# Side-chain swaps in a nanobody against TusC

The target was the sulfurtransferase complex subunit TusC from an unclassified Gilvimarinus.

Target sequence: MSRILCVSRHAPYQTSHANDALDAVLAAGAFDQDIGLLLIDEGVWQLVTQQDAPYVGKKDLSKKLCALALYGIENIFVHEPSLQGRLLTRDSLCLDNVQLLTNKETRQLFDQYEQILSF

Starting nanobody, numbered sequentially along the chain: QVQLQESGGGLVQPGGSLRLSCAASGFTLKKRVAGWFRQAPGKEREFVAASRSNIGDTNYADSVKGRFTISTDNAKNTVYLQMNSLNSGDTAVYYCAADKYGNPISDEPSGYDYWGQGTQVTVSS

Computed backbone of the complex, before any changes:
Amino acid sequence: MSRILCVSRHAPYQTSHANDALDAVLAAGAFDQDIGLLLIDEGVWQLVTQQDAPYVGKKDLSKKLCALALYGIENIFVHEPSLQGRLLTRDSLCLDNVQLLTNKETRQLFDQYEQILSF
Amino acid sequence: QVQLQESGGGLVQPGGSLRLSCAASGFTLKKRVAGWFRQAPGKEREFVAASRSNIGDTNYADSVKGRFTISTDNAKNTVYLQMNSLNSGDTAVYYCAADKYGNPISDEPSGYDYWGQGTQVTVSS
């Protein structure tokens, strides 16, 4: 049984990459695949609560993020240095059930998964 | 009610081994950092080891590397510390600790939210 890590690096409103990563995770969850989602670099903005956002695309992404919980997808990881570099903390995130990873732990995460899909 | 309960402490000769256990109730260790600190008489509580089992991350104090091994049994919701090649410098009260939120491993006591009551380990010739 293959363990797949989806790496999502892009802000929610710049490209379709953020939505593509979430669609892949939801599809893999539906087929009983062992799937994880890592939000890193600009991808951390996908989890930030939106206030005066000029783009509607983040609202659609929020619906898909909520769907991860309904499908029982529990392996959601966030690269902590990516948050810190953007002056964000756990309190900035709209999901409570995420694991914050150091650089060391992020490298170890890549060693645990057999397939890495980058978006 | 969240609880951490240590067991396995005792008296041991230099060079001997002990295995400490810490059973968690009221929450699951699977997604949490859990670990061990120790406090010798007259000293501050110091980091021994911690792990986050679902990622495979571990960290050890330099003074115990190669002698101690931390592990987790998720089915029993229990974290263990296997202590080998014990010496008098290992004499201390050992405390189990766990993080509530899924934050990264810390070597500072302030990085942990839940604490056990401690179990005494004494190494004497």
């Amino acid at each position: 049984m293959s363990r797949i890590l989806c790496v999502s690096r892009h802000a929610p409103y710049q490209t379709s990459h953020a939505n593509d990563a979430l669609d892949a995770v939801l599809a893999a969850g539906a087929f009983d695949q062992d799937i994880g989602l890592l939000l890193i670099d600009e991808g951390v903005w996908q989890l930030v609560t939106q206030q005066d956002a000029p783009y509607v695309g983040k609202k659609d992404l929020s619906k898909k993020l909520c769907a991860l919980a309904l499908y029982g997808i529990e392996n959601i990881f966030v690269h902590e240095p990516s948050l810190q570099g953007r002056l964000l903390t756990r309190d900035s995130l709209c999901l409570d059930n995420v694991q914050l990873l150091t650089n060391k732990e992020t490298r170890q995460l890549f060693d645990q998964y057999e397939q890495i899909l980058s978006f | 009610q969240v609880q951490l309960q240590e067991s396995g402490g005792g008296l041991v000769q230099p060079g001997g081994s002990l295995r400490l256990s810490c059973a968690a109730s009221g929450f699951t260790l699977k997604k949490r950092v859990a670990g061990w600190f120790r406090q010798a008489p007259g000293k501050e509580r110091e980091f021994v080891a911690a792990s986050r089992s679902n990622i495979g991350d571990t960290n050890y104090a330099d003074s115990v590397k190669g002698r101690f091994t931390i592990s987790t049994d998720n089915a029993k919701n229990t974290v263990y510390l296997q202590m080998n090649s014990l010496n008098s410098g290992d004499t201390a009260v050992y405390y189990c600790a766990a993080d509530k939120y899924g934050n990264p491993i810390s070597d500072e006591p302030s990085g942990y939210d839940y604490w056990g009551q401690g179990t005494q380990v004494t190494v004497s010739s």

All structures and changes in binding described here are computational predictions, and none was checked by measurement.

Round 1. The swap I105M, in the nanobody's CDR3 loop, left predicted binding about the same. Isoleucine had only grazed target E105, whereas methionine formed a hydrogen bond to it through the backbone. That bond brought no evident advantage, and the starting design remained the current lead.

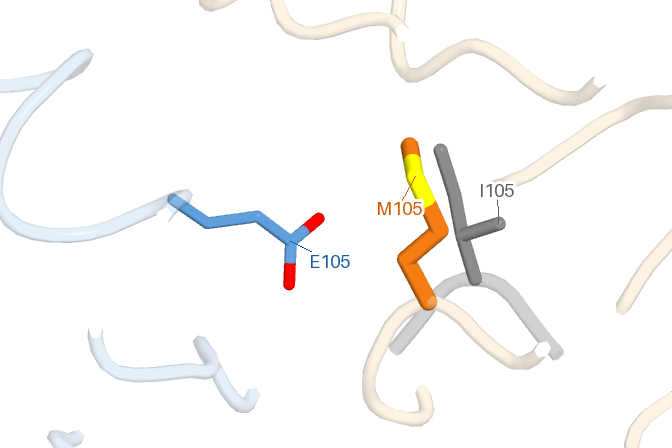
I105M beside target E105, with the old side chain in gray, the new one in orange and target residues in blue. These views use one predicted model apiece and draw its polar contacts as dashes; only those that persist from model to model count as bonds in the text.

Round 2. With G56D in CDR2, predicted binding was weaker. Glycine had lain at the edge of contact with target Q108 and Q112. The aspartate variant could not be placed reliably on the target, so its contacts offered no explanation, and the swap was dropped.

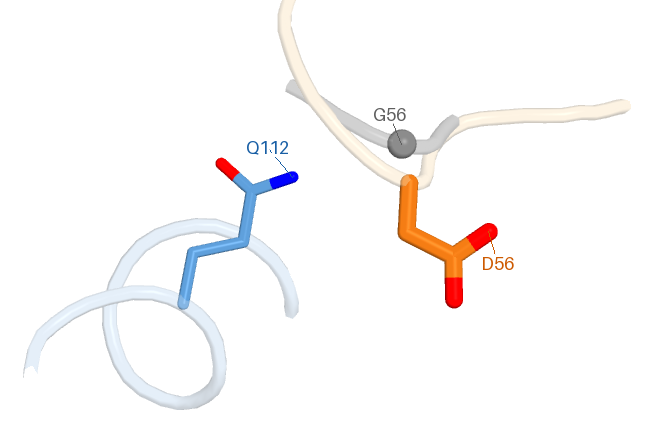
G56D near target Q112, with the variant laid onto the earlier design's pose.

Round 3. N54L, I55V and G56T in CDR2, together with G102R in CDR3, weakened predicted binding. In the current lead, nanobody N54 hydrogen-bonded to target Q99, I55 rested against target F77, L101 and E105, and the G102 backbone bonded to target R90 and L100. The variant had no dependable binding geometry, and the loss could not be assigned to any one swap. None was kept.

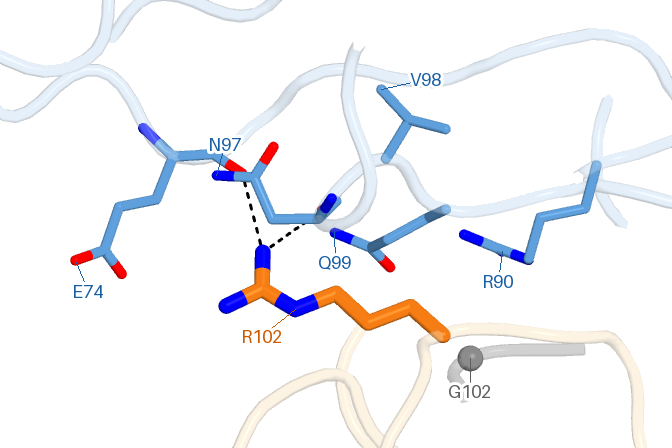
G102R among target E74, R90, N97, V98 and Q99.

Round 4. P104S in CDR3 gave weaker predicted binding. The proline ring had sat against target E80, L100 and T102, while the serine variant's placement was uncertain. Proline restricts a loop's motion, and this version of the nanobody may have depended on that restraint. The swap was set aside.

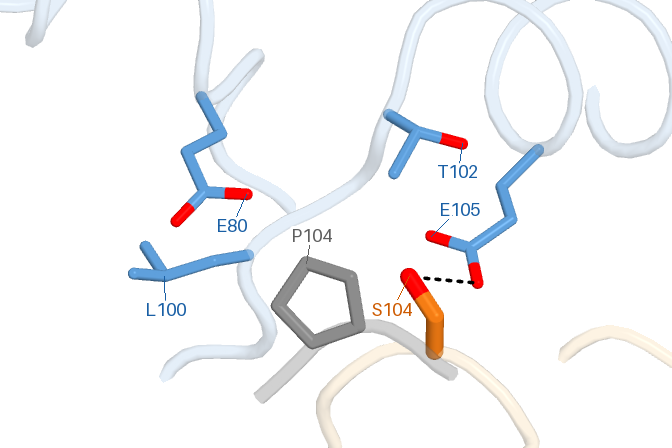
P104S with target E80, L100, T102 and E105.

Round 5. After I55N in CDR2, predicted binding was weaker. Isoleucine had contacted target F77, L101 and E105 and made a backbone hydrogen bond to target Q112. No trustworthy arrangement emerged for the variant, but a polar amide was plausibly a poor partner for the phenylalanine and leucine. Isoleucine stayed.

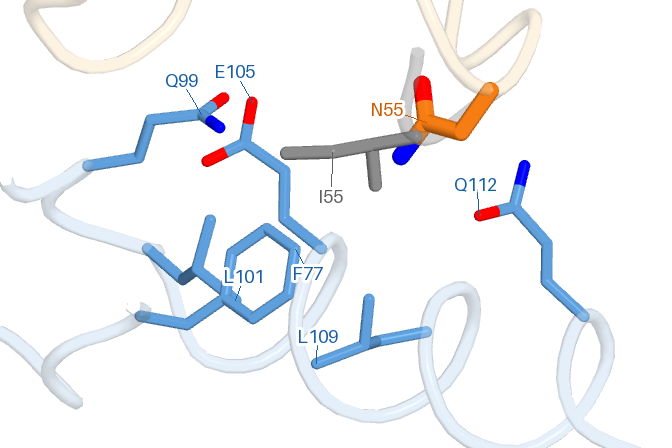
I55N near target F77, L101, E105 and Q112, with the variant laid onto the earlier design's pose.

Round 6. K31R in CDR1 strengthened predicted binding. Lysine and arginine both lay against target E74 and Q99, and both formed a salt bridge with that glutamate. Arginine spreads its charge over a broad, flat group, but the unchanged contacts did not show why it fared better here. This variant became the current lead.

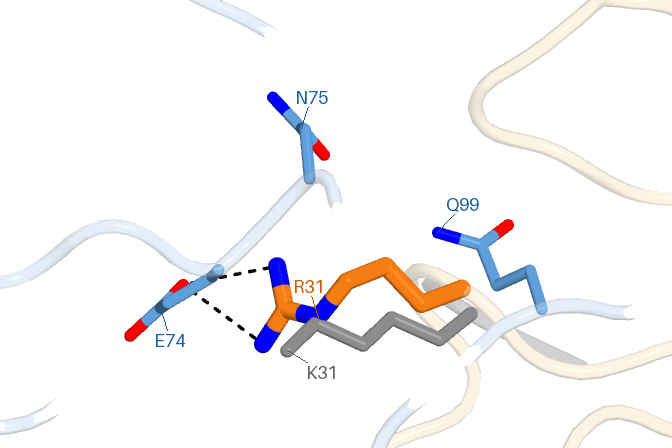
K31R beside target E74, N75 and Q99.

Round 7. With D57I in CDR2, predicted binding was stronger. Aspartate had formed a salt bridge with target K104 but also sat close to the like charge of target E105. Isoleucine gave up the bridge, kept contact with target E105 and Q108, and reached target L101 and L109. Removing the repulsion and covering two leucines probably outweighed the lost ion pair.

Its neighbors adjusted too: nanobody I55 met target Y113, G56 gained a backbone hydrogen bond to target Q112, and the backbone bond of T58 moved from target K104 to Q108. Nanobody N54 lost its bond to target Q99. The swap was carried forward.

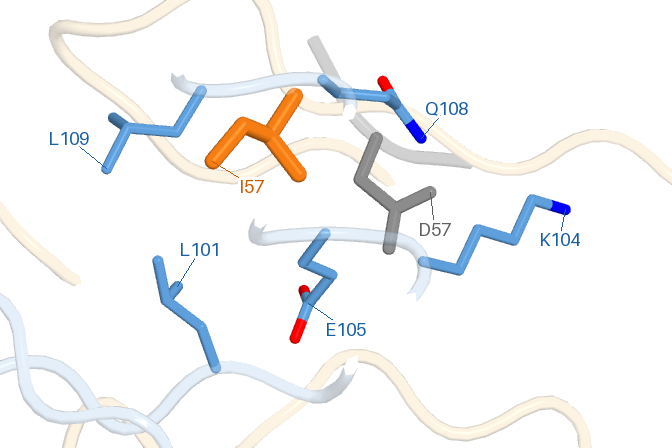
D57I among target L101, K104, E105, Q108 and L109.

Round 8. G56R made predicted binding weaker. Glycine and arginine formed the same backbone hydrogen bond to target Q112, so the long, charged side chain added no new partner. The contacts did not account for the decline, and the current lead was unchanged.

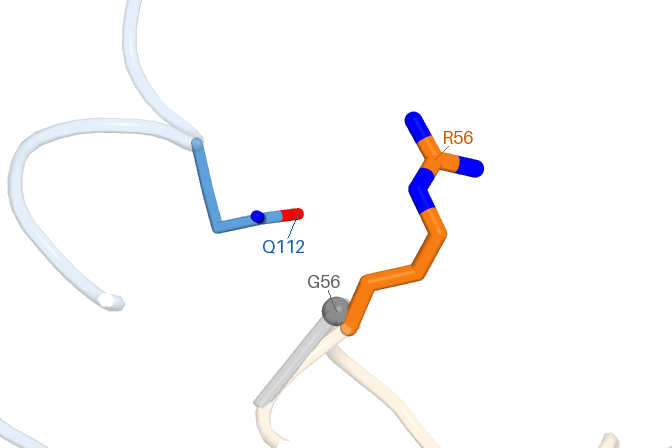
G56R beside target Q112.

Round 9. Following P104R, predicted binding was far weaker. Arginine formed a salt bridge with target E80 and a backbone-to-backbone hydrogen bond with target L100, but of proline's close contacts with target E80, L100 and T102 it kept only the last. Elsewhere, nanobody K65 came near the like charge of target K104, and nanobody I55 left target Q112 and Y113. The bulky side chain may have shifted the whole nanobody at a cost that one salt bridge could not repay. It was rejected.

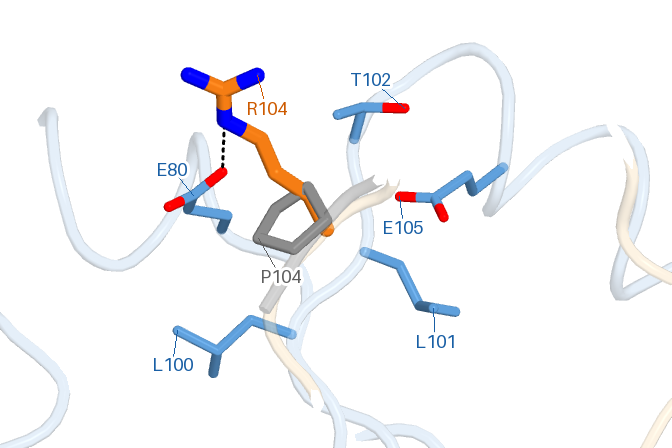
P104R with target E80, L100, L101, T102 and E105.

Round 10. P104S, now made in a design carrying K31R and D57I, left predicted binding essentially unchanged. Serine replaced proline's contacts with a hydrogen bond to target E80, a backbone-to-backbone bond with target L100 and contact with target L101. Unlike proline, serine has a backbone NH to donate, and its small hydroxyl suits a nearby carboxylate. The contrast with round 4 suggested that its effect depended on the rest of the interface. The current lead kept proline.

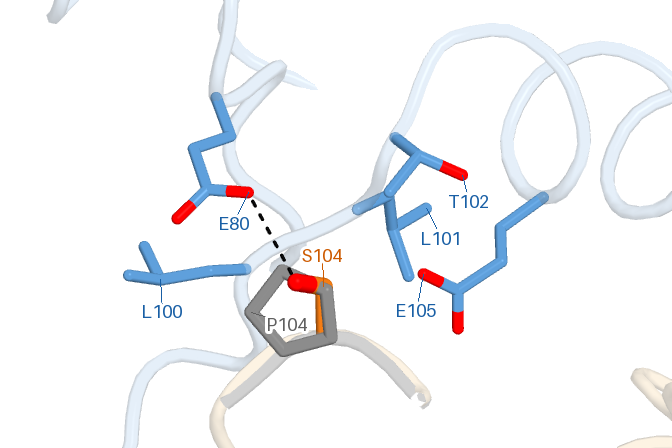
P104S among target E80, L100, L101, T102 and E105.

Round 11. K30E in CDR1, G56D and I57N in CDR2, and G102E in CDR3 together made predicted binding much weaker. Nanobody K30 had formed a salt bridge with target E74, and I57 had covered target L101 and L109. The variant could not be positioned with confidence. Reversing the charge beside a glutamate and putting an amide against leucines were both plausible liabilities, though neither was tested alone. All four swaps were discarded.

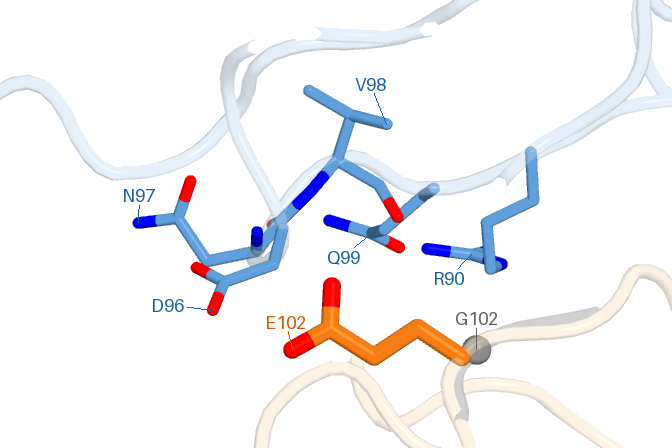
G102E near target R90, D96, N97, V98 and Q99, with the variant laid onto the earlier design's pose.

Round 12. G102F produced stronger predicted binding. Phenylalanine preserved glycine's backbone hydrogen bonds to target R90 and L100 and added contact with target N97. Nanobody N54 regained its bond to target Q99, while nanobody R52 lost its contact with target L101 and its salt bridge with target E105. The ring probably helped by covering surface that glycine left open, without disturbing the backbone pairing. This design became the current lead.

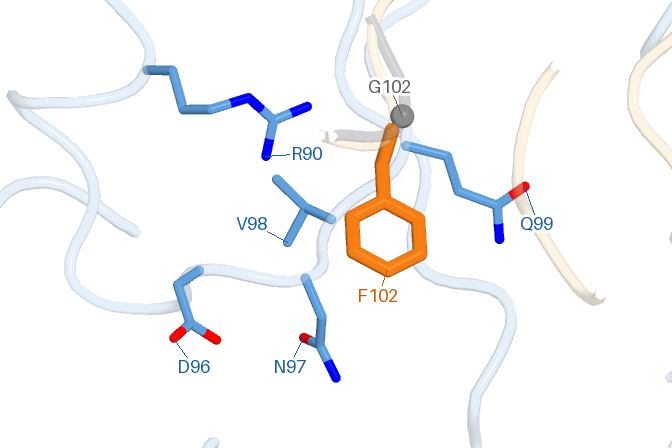
G102F with target R90, D96, N97, V98 and Q99.

Round 13. With I57L, predicted binding was weaker. Leucine still touched target E105 and Q108 but no longer reached target L101 or L109. Nanobody G56 lost its bond to target Q112, and nanobody I55 exchanged target Q112 and Y113 for F77. The two isomers are similarly hydrophobic, so the fit of isoleucine's branch close to the backbone seemed to matter. Isoleucine was retained.

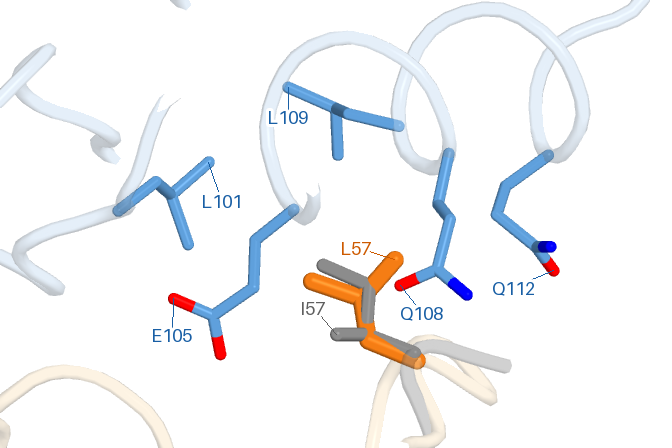
I57L among target L101, E105, Q108, L109 and Q112.

Round 14. The reversal R31K made little difference to predicted binding. Lysine stayed against target E74 and Q99, replacing arginine's salt bridge with hydrogen bonds to the backbone of target E74 and N97. Nanobody I55 again moved from target Q112 and Y113 to F77. The new bonds may have compensated for the bridge, making arginine's advantage in round 6 dependent on context. Arginine remained in the current lead.

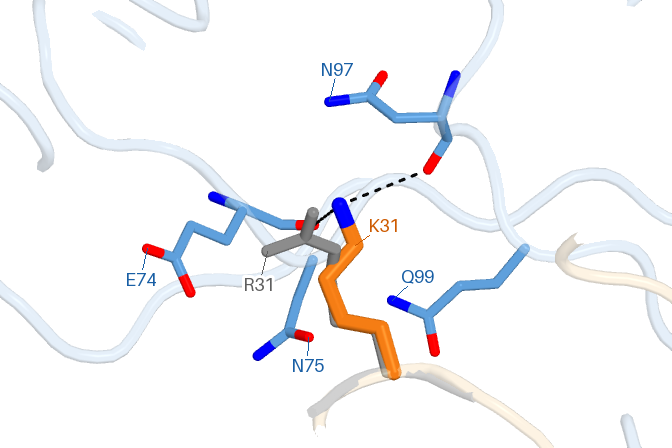
R31K beside target E74, N75, N97 and Q99.

Round 15. N54H in CDR2, combined with Y101F, F102D and I105V in CDR3, left predicted binding far weaker. Nanobody N54 had hydrogen-bonded to target N75 and Q99, while the three CDR3 residues had made backbone bonds to target R90, L100 and E105. No reliable complex emerged. Losing the asparagine's bonds or the F102 ring against target N97 could have contributed, but the effects were inseparable, and the set was dropped.

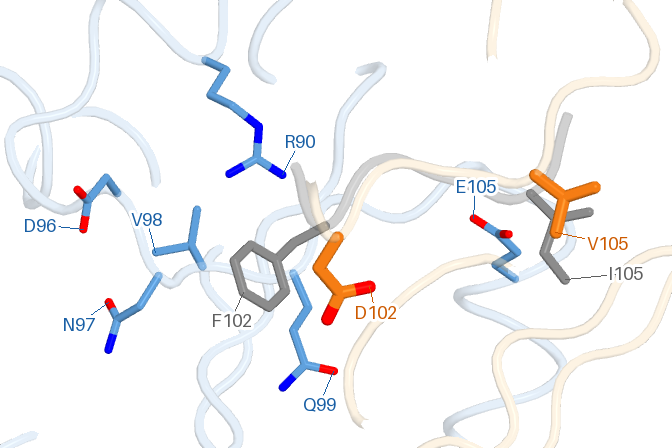
F102D and I105V with target R90, D96, N97, V98, Q99 and E105.

Round 16. I55L weakened predicted binding greatly. Isoleucine had lain against target Q112 and Y113, whereas leucine met target F77 and L109. Nanobody I57 lost contact with target L101, and nanobody R52 recovered its salt bridge with target E105. A similar shift toward F77 had been harmless in round 14, so the contacts did not explain so large a loss. The position appeared sensitive to side-chain shape, and isoleucine was kept.

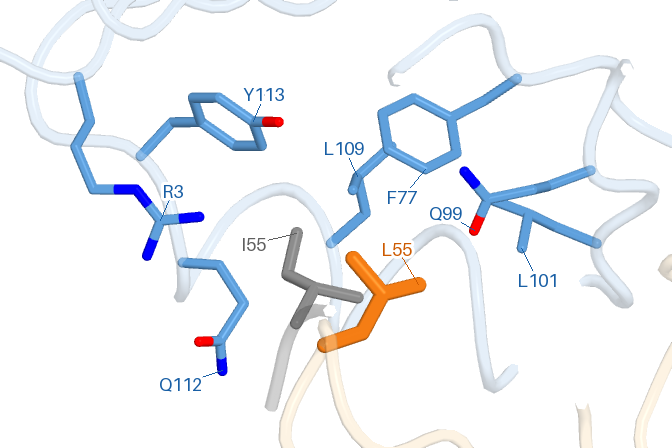
I55L among target R3, F77, Q99, L101, L109, Q112 and Y113.

Round 17. G56D, Y101S, P104S and I105M together gave stronger predicted binding. Nanobody D56, S101 and M105 kept their predecessors' backbone hydrogen bonds to target Q112, R90 and E105, respectively. Nanobody S104 bonded to target E80 and to the backbone of target L100, while lying against L100 and L101. Nanobody R52 regained target L101 and the E105 salt bridge, I55 moved from target Q112 and Y113 to F77, and I57 lost target L101.

No single swap could take the credit. Three had been neutral or unfavorable when tried alone in earlier designs, and Y101S was never isolated. All four were carried forward.

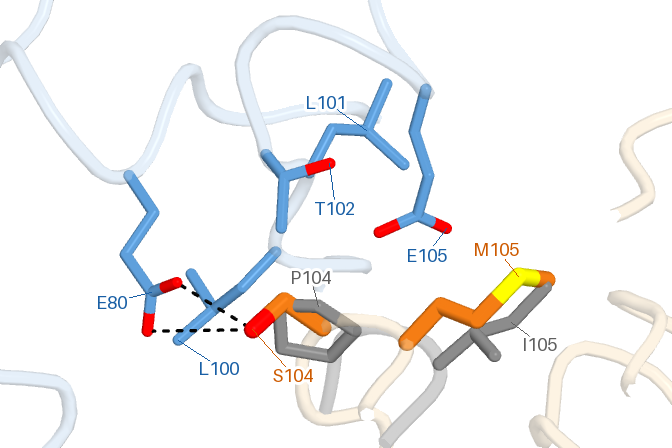
P104S and I105M with target E80, L100, L101, T102 and E105.

The round 17 design was the best overall, carrying K31R, G56D, D57I, Y101S, G102F, P104S and I105M. Its predicted binding was far stronger than that of the starting nanobody, and its interface was modelled with confidence.

Final sequence: QVQLQESGGGLVQPGGSLRLSCAASGFTLKRRVAGWFRQAPGKEREFVAASRSNIDITNYADSVKGRFTISTDNAKNTVYLQMNSLNSGDTAVYYCAADKSFNSMSDEPSGYDYWGQGTQVTVSS

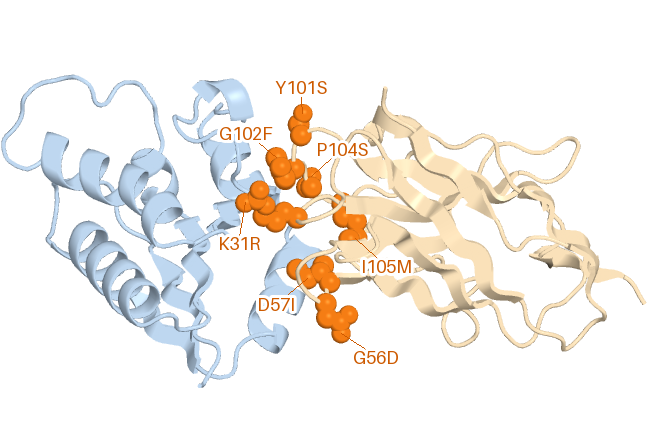
The final complex, with the target in pale blue, the nanobody in pale orange and the side chains that differ from the start as orange spheres.

Against TusC, the predictions favored a hydrophobic center in CDR2 surrounded by polar contacts. Isoleucine was preferred at nanobody position 55, by target F77, and at 57, by target E105, Q108 and L109. In CDR1, the favored design placed K30 and R31 beside target E74, although lysine could also serve at 31. Nanobody R52 paired with target E105, N54 with target N75 and Q99, and N59 with target K104, though these three were never varied alone.

In CDR3, the predictions favored preserving backbone hydrogen bonds to target R90, L100 and E105, with an aromatic ring at nanobody position 102 against target N97. A compact residue suited 104, either proline or, in the later designs, serine bonded to target E80. Positions 101 and 105 bonded through the backbone and showed no clear side-chain preference.

The predictions disfavored aspartate at nanobody position 57, asparagine at 55, leucine at either, and arginine at 56 or 104. Aspartate at 56 and serine at 104 depended on the surrounding design. A salt bridge alone was a poor guide to predicted binding, which grew stronger when one was given up at 57 and far weaker when one was gained at 104.